# Mutating an antibody Fv against a tRNA-binding domain

The target was the tRNA-binding domain of the phenylalanine–tRNA ligase beta subunit from Anaplasma marginale: GQDPAPFVVARVGAVKPHPSADKLKVCEVFDGADHMQVVCGASNVREGMLSVLARCGAVMPNGGPTIVEAVLRGVKSHGMLCSADELGVQGWRAQDSGILDLPSSDYEVGDSFF

The starting binder was an antibody Fv: VH: QVQLQESGPGLVKPSETLSLTCTVSGFSIEYRFWHWVRQAPGKGLEWLGVIHGSGQTLYNTPFTSRLTISVDTSKNQFSLKLSSVTAADTAVYYCARKHKGGLAHWGQGTLVTVSS VL: EIVLTQSPDFQSVTPKEKVTITCRASQSVGKNLHWYQQKPDQSPKLLIKHADQLLSGIPSRFSGSGSGTDFTLTINSLEAEDAATYYCQQDYSLPLTFGQGTKLEIK

Structure prediction before any mutation:
Amino acid sequence: GQDPAPFVVARVGAVKPHPSADKLKVCEVFDGADHMQVVCGASNVREGMLSVLARCGAVMPNGGPTIVEAVLRGVKSHGMLCSADELGVQGWRAQDSGILDLPSSDYEVGDSFF
Amino acid sequence: QVQLQESGPGLVKPSETLSLTCTVSGFSIEYRFWHWVRQAPGKGLEWLGVIHGSGQTLYNTPFTSRLTISVDTSKNQFSLKLSSVTAADTAVYYCARKHKGGLAHWGQGTLVTVSS
Amino acid sequence: EIVLTQSPDFQSVTPKEKVTITCRASQSVGKNLHWYQQKPDQSPKLLIKHADQLLSGIPSRFSGSGSGTDFTLTINSLEAEDAATYYCQQDYSLPLTFGQGTKLEIK
């Protein structure tokens, strides 16, 4: 594998309830090359959606944190599915809350988001 | 299909501000990323910056103090202002749109000459 | 910033020959590398995206390969209309950067 882009358009696959946290989901995420597990707290996450994955090592914009592999209530997460606010693109009309829900007419899995 | 067209003065005096507008037709600018790229005569392509239709911008580092990119959604246009220009800013300026990888749509380009 | 270095800078070629242009990135860009053709007095035209995906309407004599740091654009059986300057470009991270260009001329 090659080093993929820090902010990549990714497809959400299987979405399962988190075993110990009601508001969390355990998601399979495909970045165009590899599948990985990502824990997501957004109410709008669904199987089949395109969103933006911040990979481990990504530095979030506007003084935000570096994304690291984490254990969230006992489940490993290998990145973060991002909201518009987290990416600094506030005013993304269809995405006032939750993670970005990207139209497939404009985005393709594996694209660098920026 | 999406069409992009640059417009603005072709001649700008040194120390003044270069101002260009890109008119987008066939597609709404509101929810997309829009790029400016330039090419000095006989030289390669240089990325200047990008604006999201929401108004958020990211500029190439050498230009952060002189470059302003803005959007006017009522006219479906985005614009570039580059202040304090010198002869080094003489170039063909292109607006472009990223679509599913790479800059898939380009304007025809407009030459701006910085001269006294 | 990620520097893209193309080779060669210039090549004079005979029609029907195979042409190979390389692009080397200063750090890995995965497959987030794209190729453009620019003819005199024209805008750049996207030929290949994501290293090896040929755009609709581009002749099949064009192909791309590579990932990571080393990328190749190939023109099999060069046509006279392929005389142009070719650029690689990465969008792995901002700023977007381009290679310095490779100019092809017909002998």

Binder residues carry the label HC (heavy chain) or LC (light chain), and unlabelled residues belong to the target. Numbering runs sequentially along each chain and follows no antibody scheme. All structures and outcomes here were predicted by a model, and none was tested experimentally.

## The site

The site consisted almost entirely of target loops. Gly1 to Pro6 faced the LC, Leu87 to Arg93 faced the HC, and Pro103 to Phe114 met both chains. It offered hydrophobic side chains (Val89, Trp92, Phe113, Phe114), acidic ones (Asp106, Glu108, Asp111) and backbone groups available for hydrogen bonds. Each variant was built on and compared with the running best, initially the starting design.

## HC Lys100 to Ser and LC Asn32 to Ala

This variant ranked far lower. HC Lys100 had hydrogen-bonded to the backbone of target Ser104 and lain along Asp106, Tyr107 and Glu108, an acidic stretch suited to a long, positive side chain. LC Asn32 had only grazed the target. Serine may have been too short, but the model could not place the variant reliably, and neither mutation was tested alone.

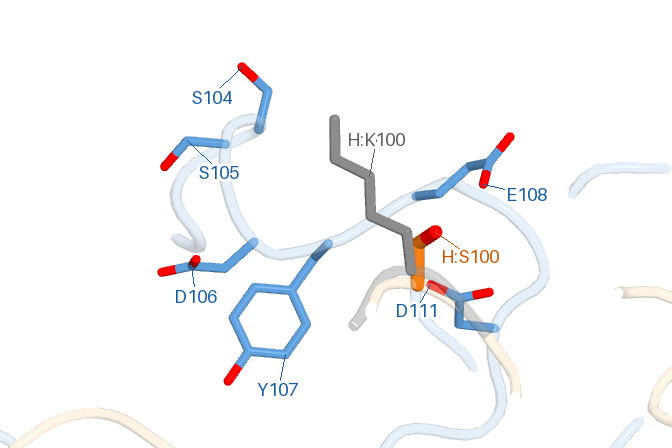
HC Lys100 to Ser, overlaid on the earlier pose, with the old side chain gray, the new one orange, and target Ser104 to Glu108 and Asp111 blue. The close-ups each come from a single predicted structure, whose polar contacts are dashed; some don't hold up in repeat predictions, and the text doesn't count them.

## LC Lys49 to Arg and LC Leu94 to Tyr

The calculation strongly disfavored this pair. LC Lys49, a framework residue, had formed a salt bridge with target Glu108, while LC Leu94 in CDR-L3 had rested against Phe114. Both replacements were bulkier, so crowding was a possible cause, though no dependable pose emerged to show it.

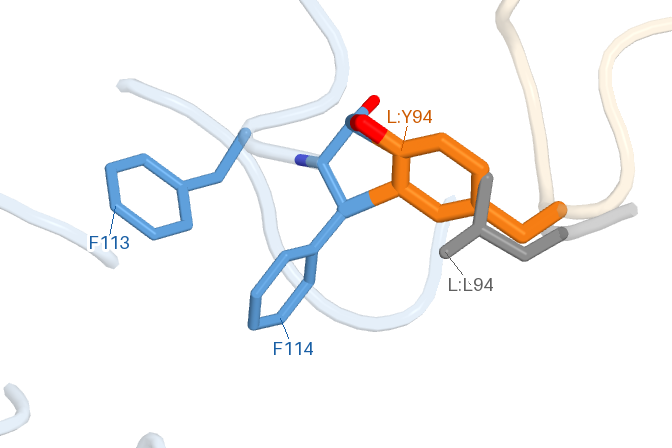
LC Leu94 to Tyr, with target Phe113 and Phe114.

## HC Gln56 to His, HC Lys98 to Asp and HC Lys100 to Tyr

The result was a much poorer predicted binder. HC Gln56 had contacted target Gly88 and Val89, and HC Lys98 had hydrogen-bonded to the backbone of Ser112 and Phe114. Removing both lysines from CDR-H3 and adding a carboxylate plausibly spoiled its match to the acidic surface, but the new geometry was too uncertain to interpret.

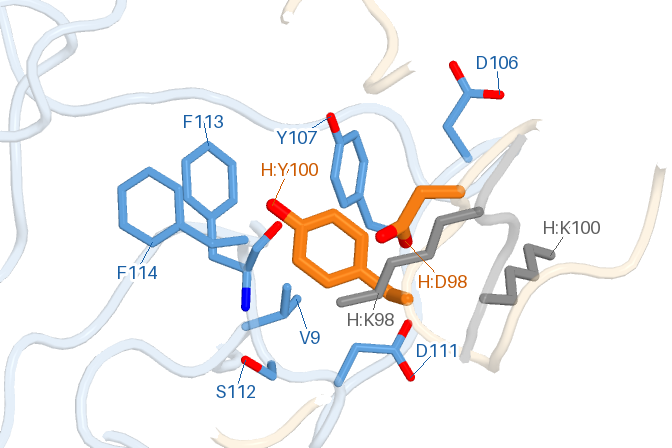
HC Lys100 to Tyr and HC Lys98 to Asp, overlaid on the earlier pose near target Asp106, Tyr107 and Asp111 to Phe114.

## HC Gln56 to Gly and HC His99 to Gln

This variant ranked higher and became the running best. In CDR-H2, HC Gly56 traded the glutamine's packing against target Gly88 and Val89 for a main-chain hydrogen bond with Gln90. Glycine's flexibility may have let the backbones approach. HC Gln99, like the histidine, only brushed Ser105 and Asp106, although its contribution could not be separated. The gain came despite LC Ser28 losing its packing on Asp3 and LC Tyr92 its hydrogen bond to Pro4.

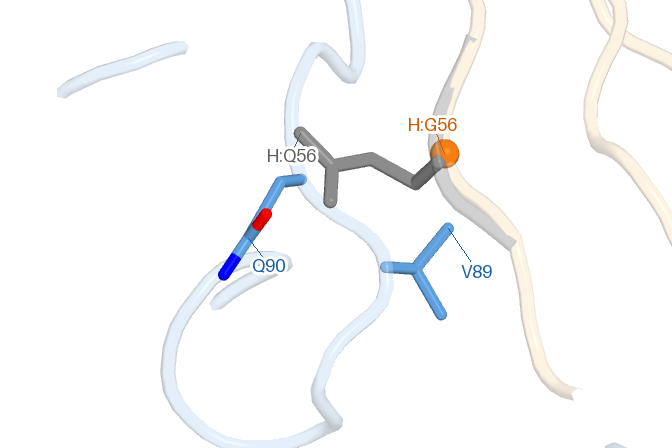
HC Gln56 to Gly near target Val89 and Gln90, with the old binder overlaid on the new pose.

## HC Phe27 to Pro and LC Ser28 to Asp

The predicted effect was negative. LC Ser28 had hydrogen-bonded to target Asp3. The aspartate instead bonded to the Gly1 backbone and brought its negative charge close to Asp3, probably at a cost. HC Pro27 lost the phenylalanine's faint contact with Asp106 and may also have distorted CDR-H1.

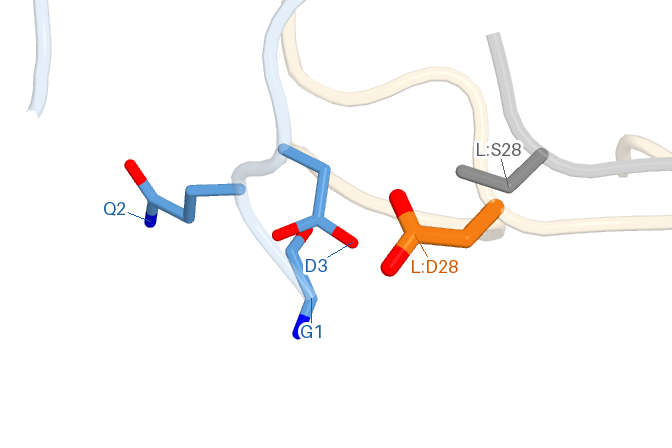
LC Ser28 to Asp, with target Gly1, Gln2 and Asp3.

## LC Asn32 to Gln

By the model, this variant was more likely to bind, and it was carried forward. In the running best, LC Asn32 had hydrogen-bonded to the backbone of target Ser112. Glutamine kept that bond, packed against Ser112 and also reached the Gly110 backbone, suggesting that its extra methylene gave useful reach. Elsewhere, HC Arg32 gained packing on Pro103, HC Leu58 met Val89, and the HC Gly101 backbone bonded to Asp111.

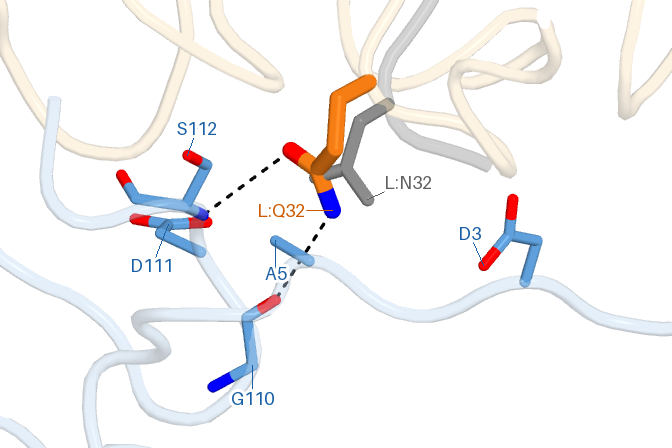
LC Asn32 to Gln, with target Gly110, Asp111 and Ser112.

## HC Lys98 to Arg and LC Gln32 to Thr

Together these mutations ranked far lower. HC Arg98 kept the hydrogen bond to target Ser112 but lost the lysine's bond to and packing against Phe114. The shorter LC Thr32 gave up the glutamine's hydrogen bonds and scarcely reached Ser112. Keeping a charge or a polar group thus did not preserve the contacts, though either mutation could have driven the drop.

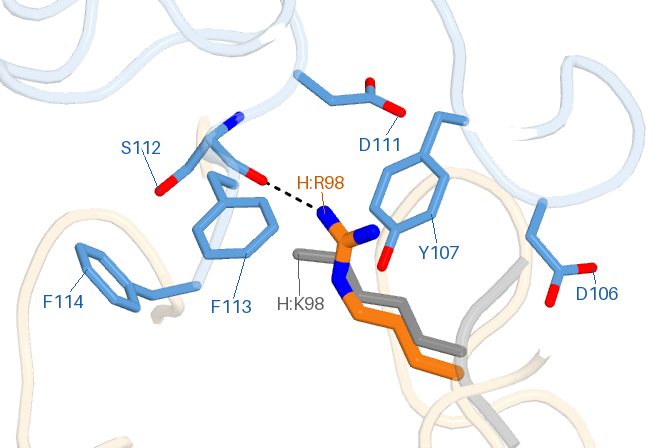
HC Lys98 to Arg, with target Asp106, Tyr107 and Asp111 to Phe114.

## HC Leu58 to Val

This mutation alone had a large negative predicted effect. HC Leu58 had bridged target Val89 and Phe114, whereas valine made no lasting contact. Hydrophobicity was apparently of little use here without the length to reach the patch.

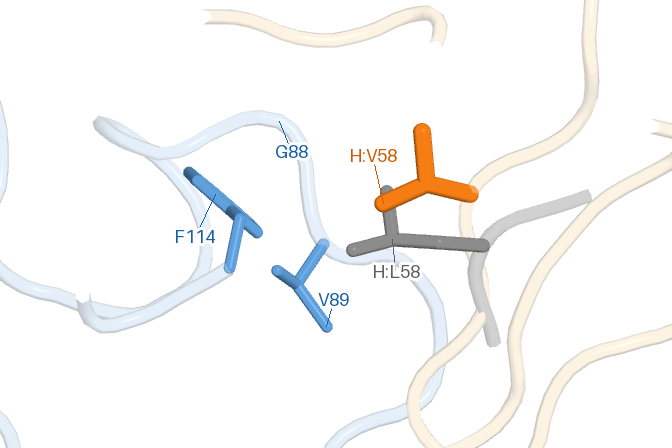
HC Leu58 to Val, with target Gly88, Val89 and Phe114.

## LC Tyr92 to Phe and LC Leu94 to Ile

The model rated this CDR-L3 variant much less likely to bind. Lacking the hydroxyl, LC Phe92 still touched target Ala5 and Pro6 but lost both the packing on Pro4 and the hydrogen bond to its backbone, which the running best had regained. LC Ile94 stayed against Phe114. The missing hydroxyl was the more visible explanation, but the altered branching of isoleucine could also have mattered.

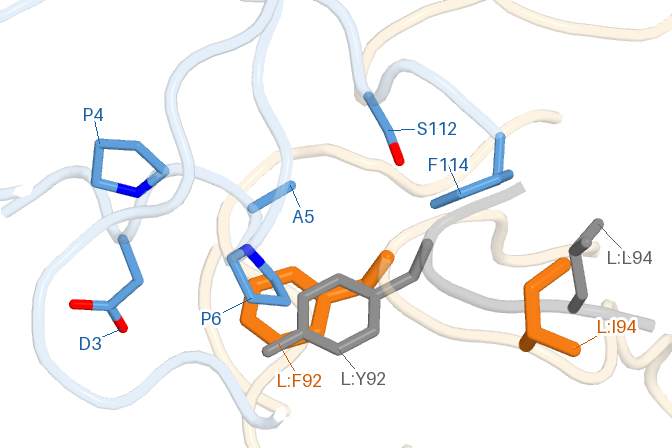
LC Tyr92 to Phe and LC Leu94 to Ile, with target Pro4, Ala5, Pro6 and Phe114.

## HC Phe33 to Tyr

Adding this hydroxyl was strongly disfavored by the calculation. The CDR-H1 ring still lay against target Trp92 and Phe113, and now touched Val89 too. HC Ser54 gained a bond to the Trp92 backbone, but HC Thr57 lost its main-chain bond with Gln90 and HC Arg32 left Pro103. A polar group in these hydrophobic surroundings may have been costly to bury and displaced its neighbours.

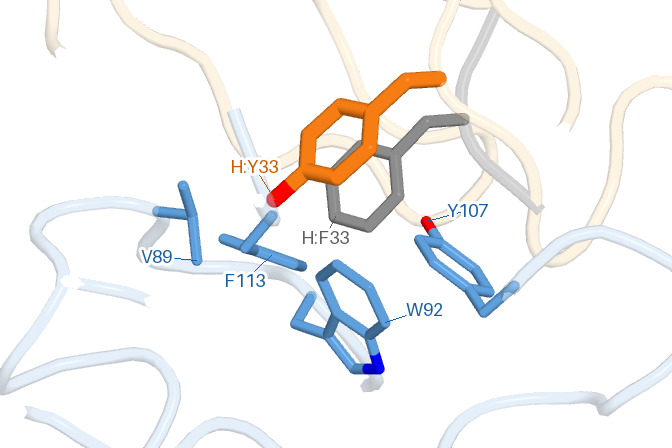
HC Phe33 to Tyr, with target Val89, Trp92, Tyr107 and Phe113.

## HC Tyr31 to Asp, LC Gln53 to Lys and LC Ser93 to Asp

This combination ranked far below the running best. HC residue 31 exchanged a glancing contact with target Pro103 for one with Trp92, and neither LC position held the target before or after. Elsewhere, HC Arg32 lost Pro103, HC Thr57 lost Gln90, and HC Gln99 lost a bond to Ser105. Contacts at the mutated positions did not explain the result.

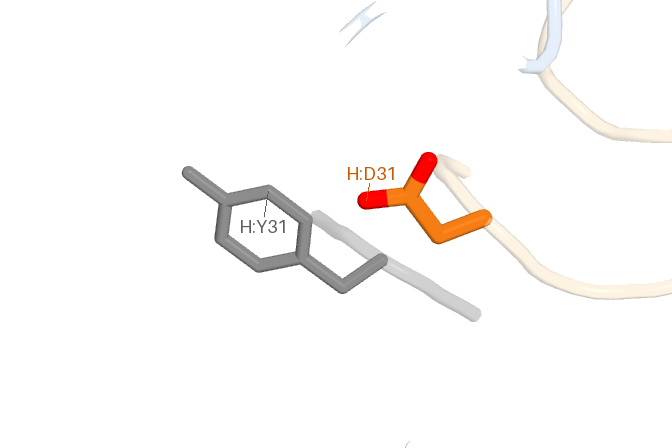
HC Tyr31 to Asp, with no target residue near enough to draw.

## HC Phe27 to His

A much poorer predicted binder resulted. HC Phe27 had only skimmed target Ser105 and Asp106, and histidine made no stable contact. HC Leu58 also lost its packing on Val89. These changes hardly accounted for so large a drop, so the phenylalanine may have supported CDR-H1 from within, which would also fit the earlier proline variant.

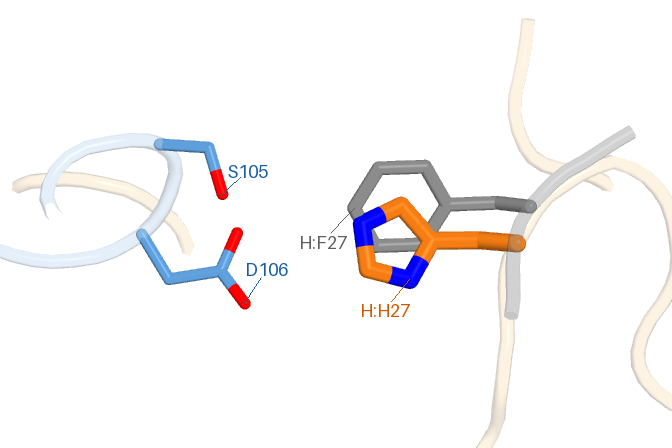
HC Phe27 to His, with target Ser105 and Asp106.

## HC Arg32 to His, HC His52 to Trp and HC Gly56 to Tyr

The predicted effect was strongly negative. HC Arg32 had formed a salt bridge with target Asp106, bonded to Ser105 and packed against Pro103, and histidine kept none of this. HC residue 52 moved from Trp92 to Val89, while HC Tyr56 reached Phe114. The binder shifted and lost its main-chain bonds with Gln90 and Asp106, perhaps through both added bulk and lost charge.

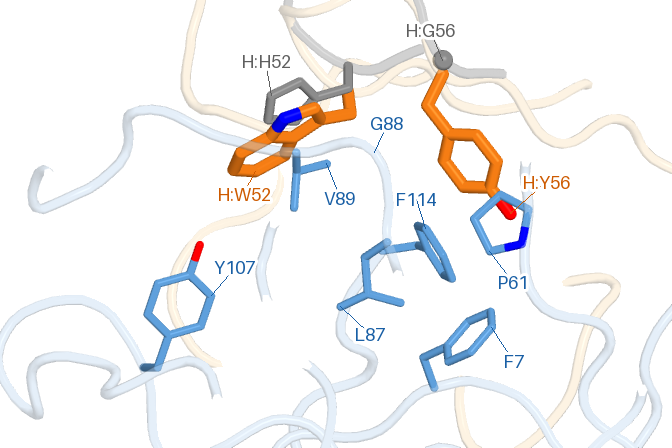
HC Gly56 to Tyr and HC His52 to Trp near target Gly88, Val89 and Phe114, with the old binder overlaid on the new pose.

## HC Gln99 to Asp

This variant ranked lower. HC Gln99 had hydrogen-bonded to the backbone of target Ser105, but aspartate found no consistent partner. It is shorter, lacks a side-chain donor when charged, and may have been repelled by Asp106. HC Phe33 gained packing on Val89 and Phe114, while HC Arg32 and HC Thr57 lost contacts.

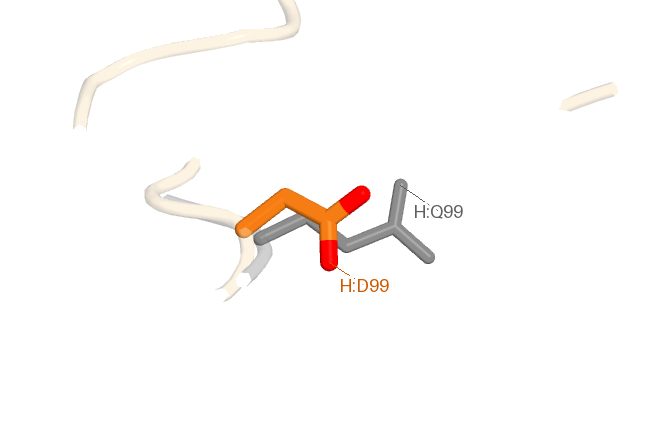
HC Gln99 to Asp, with the old binder overlaid on the new pose and no target residue near enough to draw.

## HC Ser54 to Phe, HC Leu58 to Gln and HC Lys98 to Thr

By the model, binding became far less likely. HC Ser54 had sat at the edge of target Gly91 to Arg93, HC Leu58 against Val89 and Phe114, and HC Lys98 at the Ser112 and Phe114 backbone. With no trustworthy pose, the effects of added bulk, lost hydrophobicity and lost charge could not be told apart.

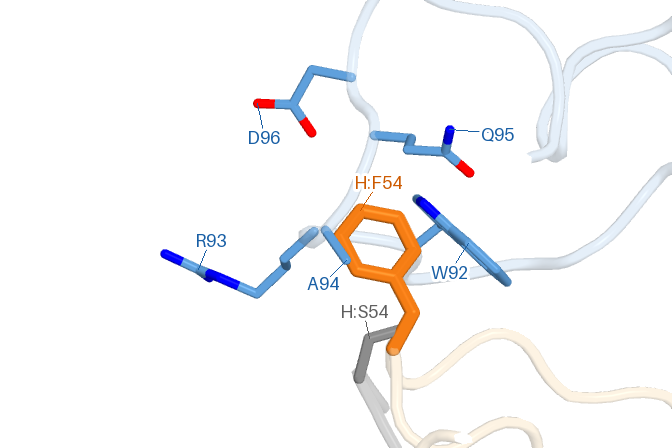
HC Ser54 to Phe, overlaid on the earlier pose near target Trp92 to Asp96.

## HC Gly56 to Ala and HC Arg97 to Gly

The calculation disfavored this variant. HC Ala56 packed against target Val89, which glycine had only brushed, but neighbouring HC Thr57 lost its main-chain bond with Gln90. Removing HC Arg97 also removed its salt bridge to Asp106. These losses probably outweighed the new packing.

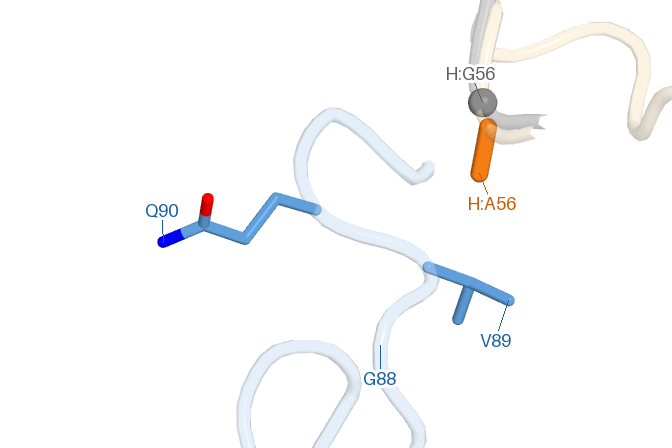
HC Gly56 to Ala near target Gly88, Val89 and Gln90, with the old binder overlaid on the new pose.

## HC Tyr31 to Asp, HC Leu103 to Phe and LC Ser93 to Asp

This variant was a better predicted binder and became the running best. HC Asp31, like the tyrosine, only grazed target Pro103, LC Asp93 came lightly against Phe114, and HC residue 103 made no lasting contact in either form. LC Leu96 gained packing on Phe114, while HC Lys98 lost its bond to Ser112 and LC Gln32 its bond to Gly110.

Both aspartates had ranked far lower on the same background when combined with LC Gln53 to Lys. The difference therefore lay in adding HC Phe103, omitting LC Lys53, or both. The phenylalanine might have adjusted packing within the Fv, but the contacts did not settle this.

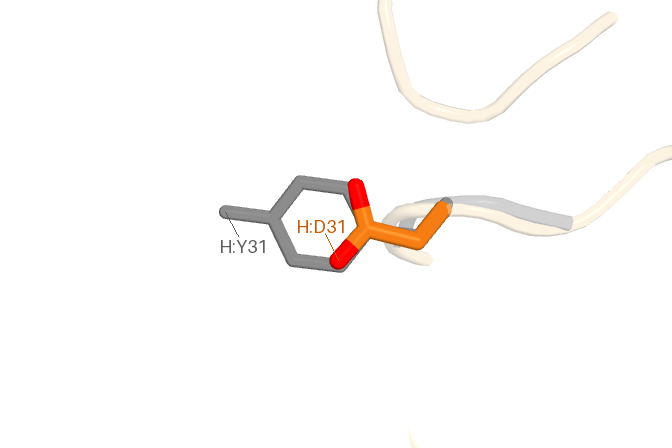
HC Tyr31 to Asp, with no target residue close enough to be shown.

## The final design

The last variant was the best overall: VH: QVQLQESGPGLVKPSETLSLTCTVSGFSIEDRFWHWVRQAPGKGLEWLGVIHGSGGTLYNTPFTSRLTISVDTSKNQFSLKLSSVTAADTAVYYCARKQKGGFAHWGQGTLVTVSS VL: EIVLTQSPDFQSVTPKEKVTITCRASQSVGKQLHWYQQKPDQSPKLLIKHADQLLSGIPSRFSGSGSGTDFTLTINSLEAEDAATYYCQQDYDLPLTFGQGTKLEIK

It carried HC Tyr31 to Asp, HC Gln56 to Gly, HC His99 to Gln, HC Leu103 to Phe, LC Asn32 to Gln and LC Ser93 to Asp. It ranked far higher than the start, and its interface was predicted with confidence.

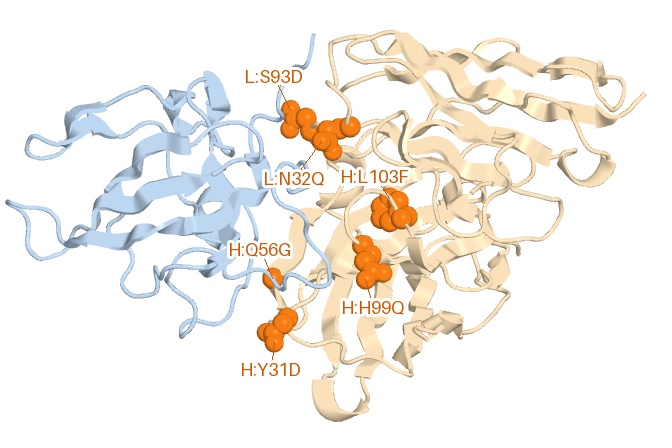
The final complex, with the target pale blue, the binder pale orange and side chains that differ from the start as orange spheres.

## What this target wants from a binder

The predictions favored long, positive side chains around target Asp106, with HC Arg32 and HC Arg97 forming salt bridges and HC Lys100 lying alongside. They also favored donors able to reach the target's backbone: HC Lys98 at Phe114, HC Gln99 at Ser105, LC Gln32 at Ser112 and LC Tyr92 at Pro4. Of these positions, only HC 99 and LC 32 were tested by single mutations.

On the hydrophobic patch, the model preferred HC Phe33 against Trp92 and Phe113 and the full reach of HC Leu58 toward Val89, with LC Leu94 and LC Leu96 covering Phe114. The favored designs also kept HC Gly56 beside the main-chain bond to Gln90, and HC Phe27 despite its slight contact.

The predictions argued against shortening HC Leu58, making the rings at HC 27 or HC 33 more polar, and putting an acid at HC 99. Less directly, combined mutations argued against replacing the interface lysines and arginines or placing an acid at LC 28, near target Asp3. Even conservative substitutions were often strongly disfavored, suggesting that reach and shape mattered here as well as chemical class.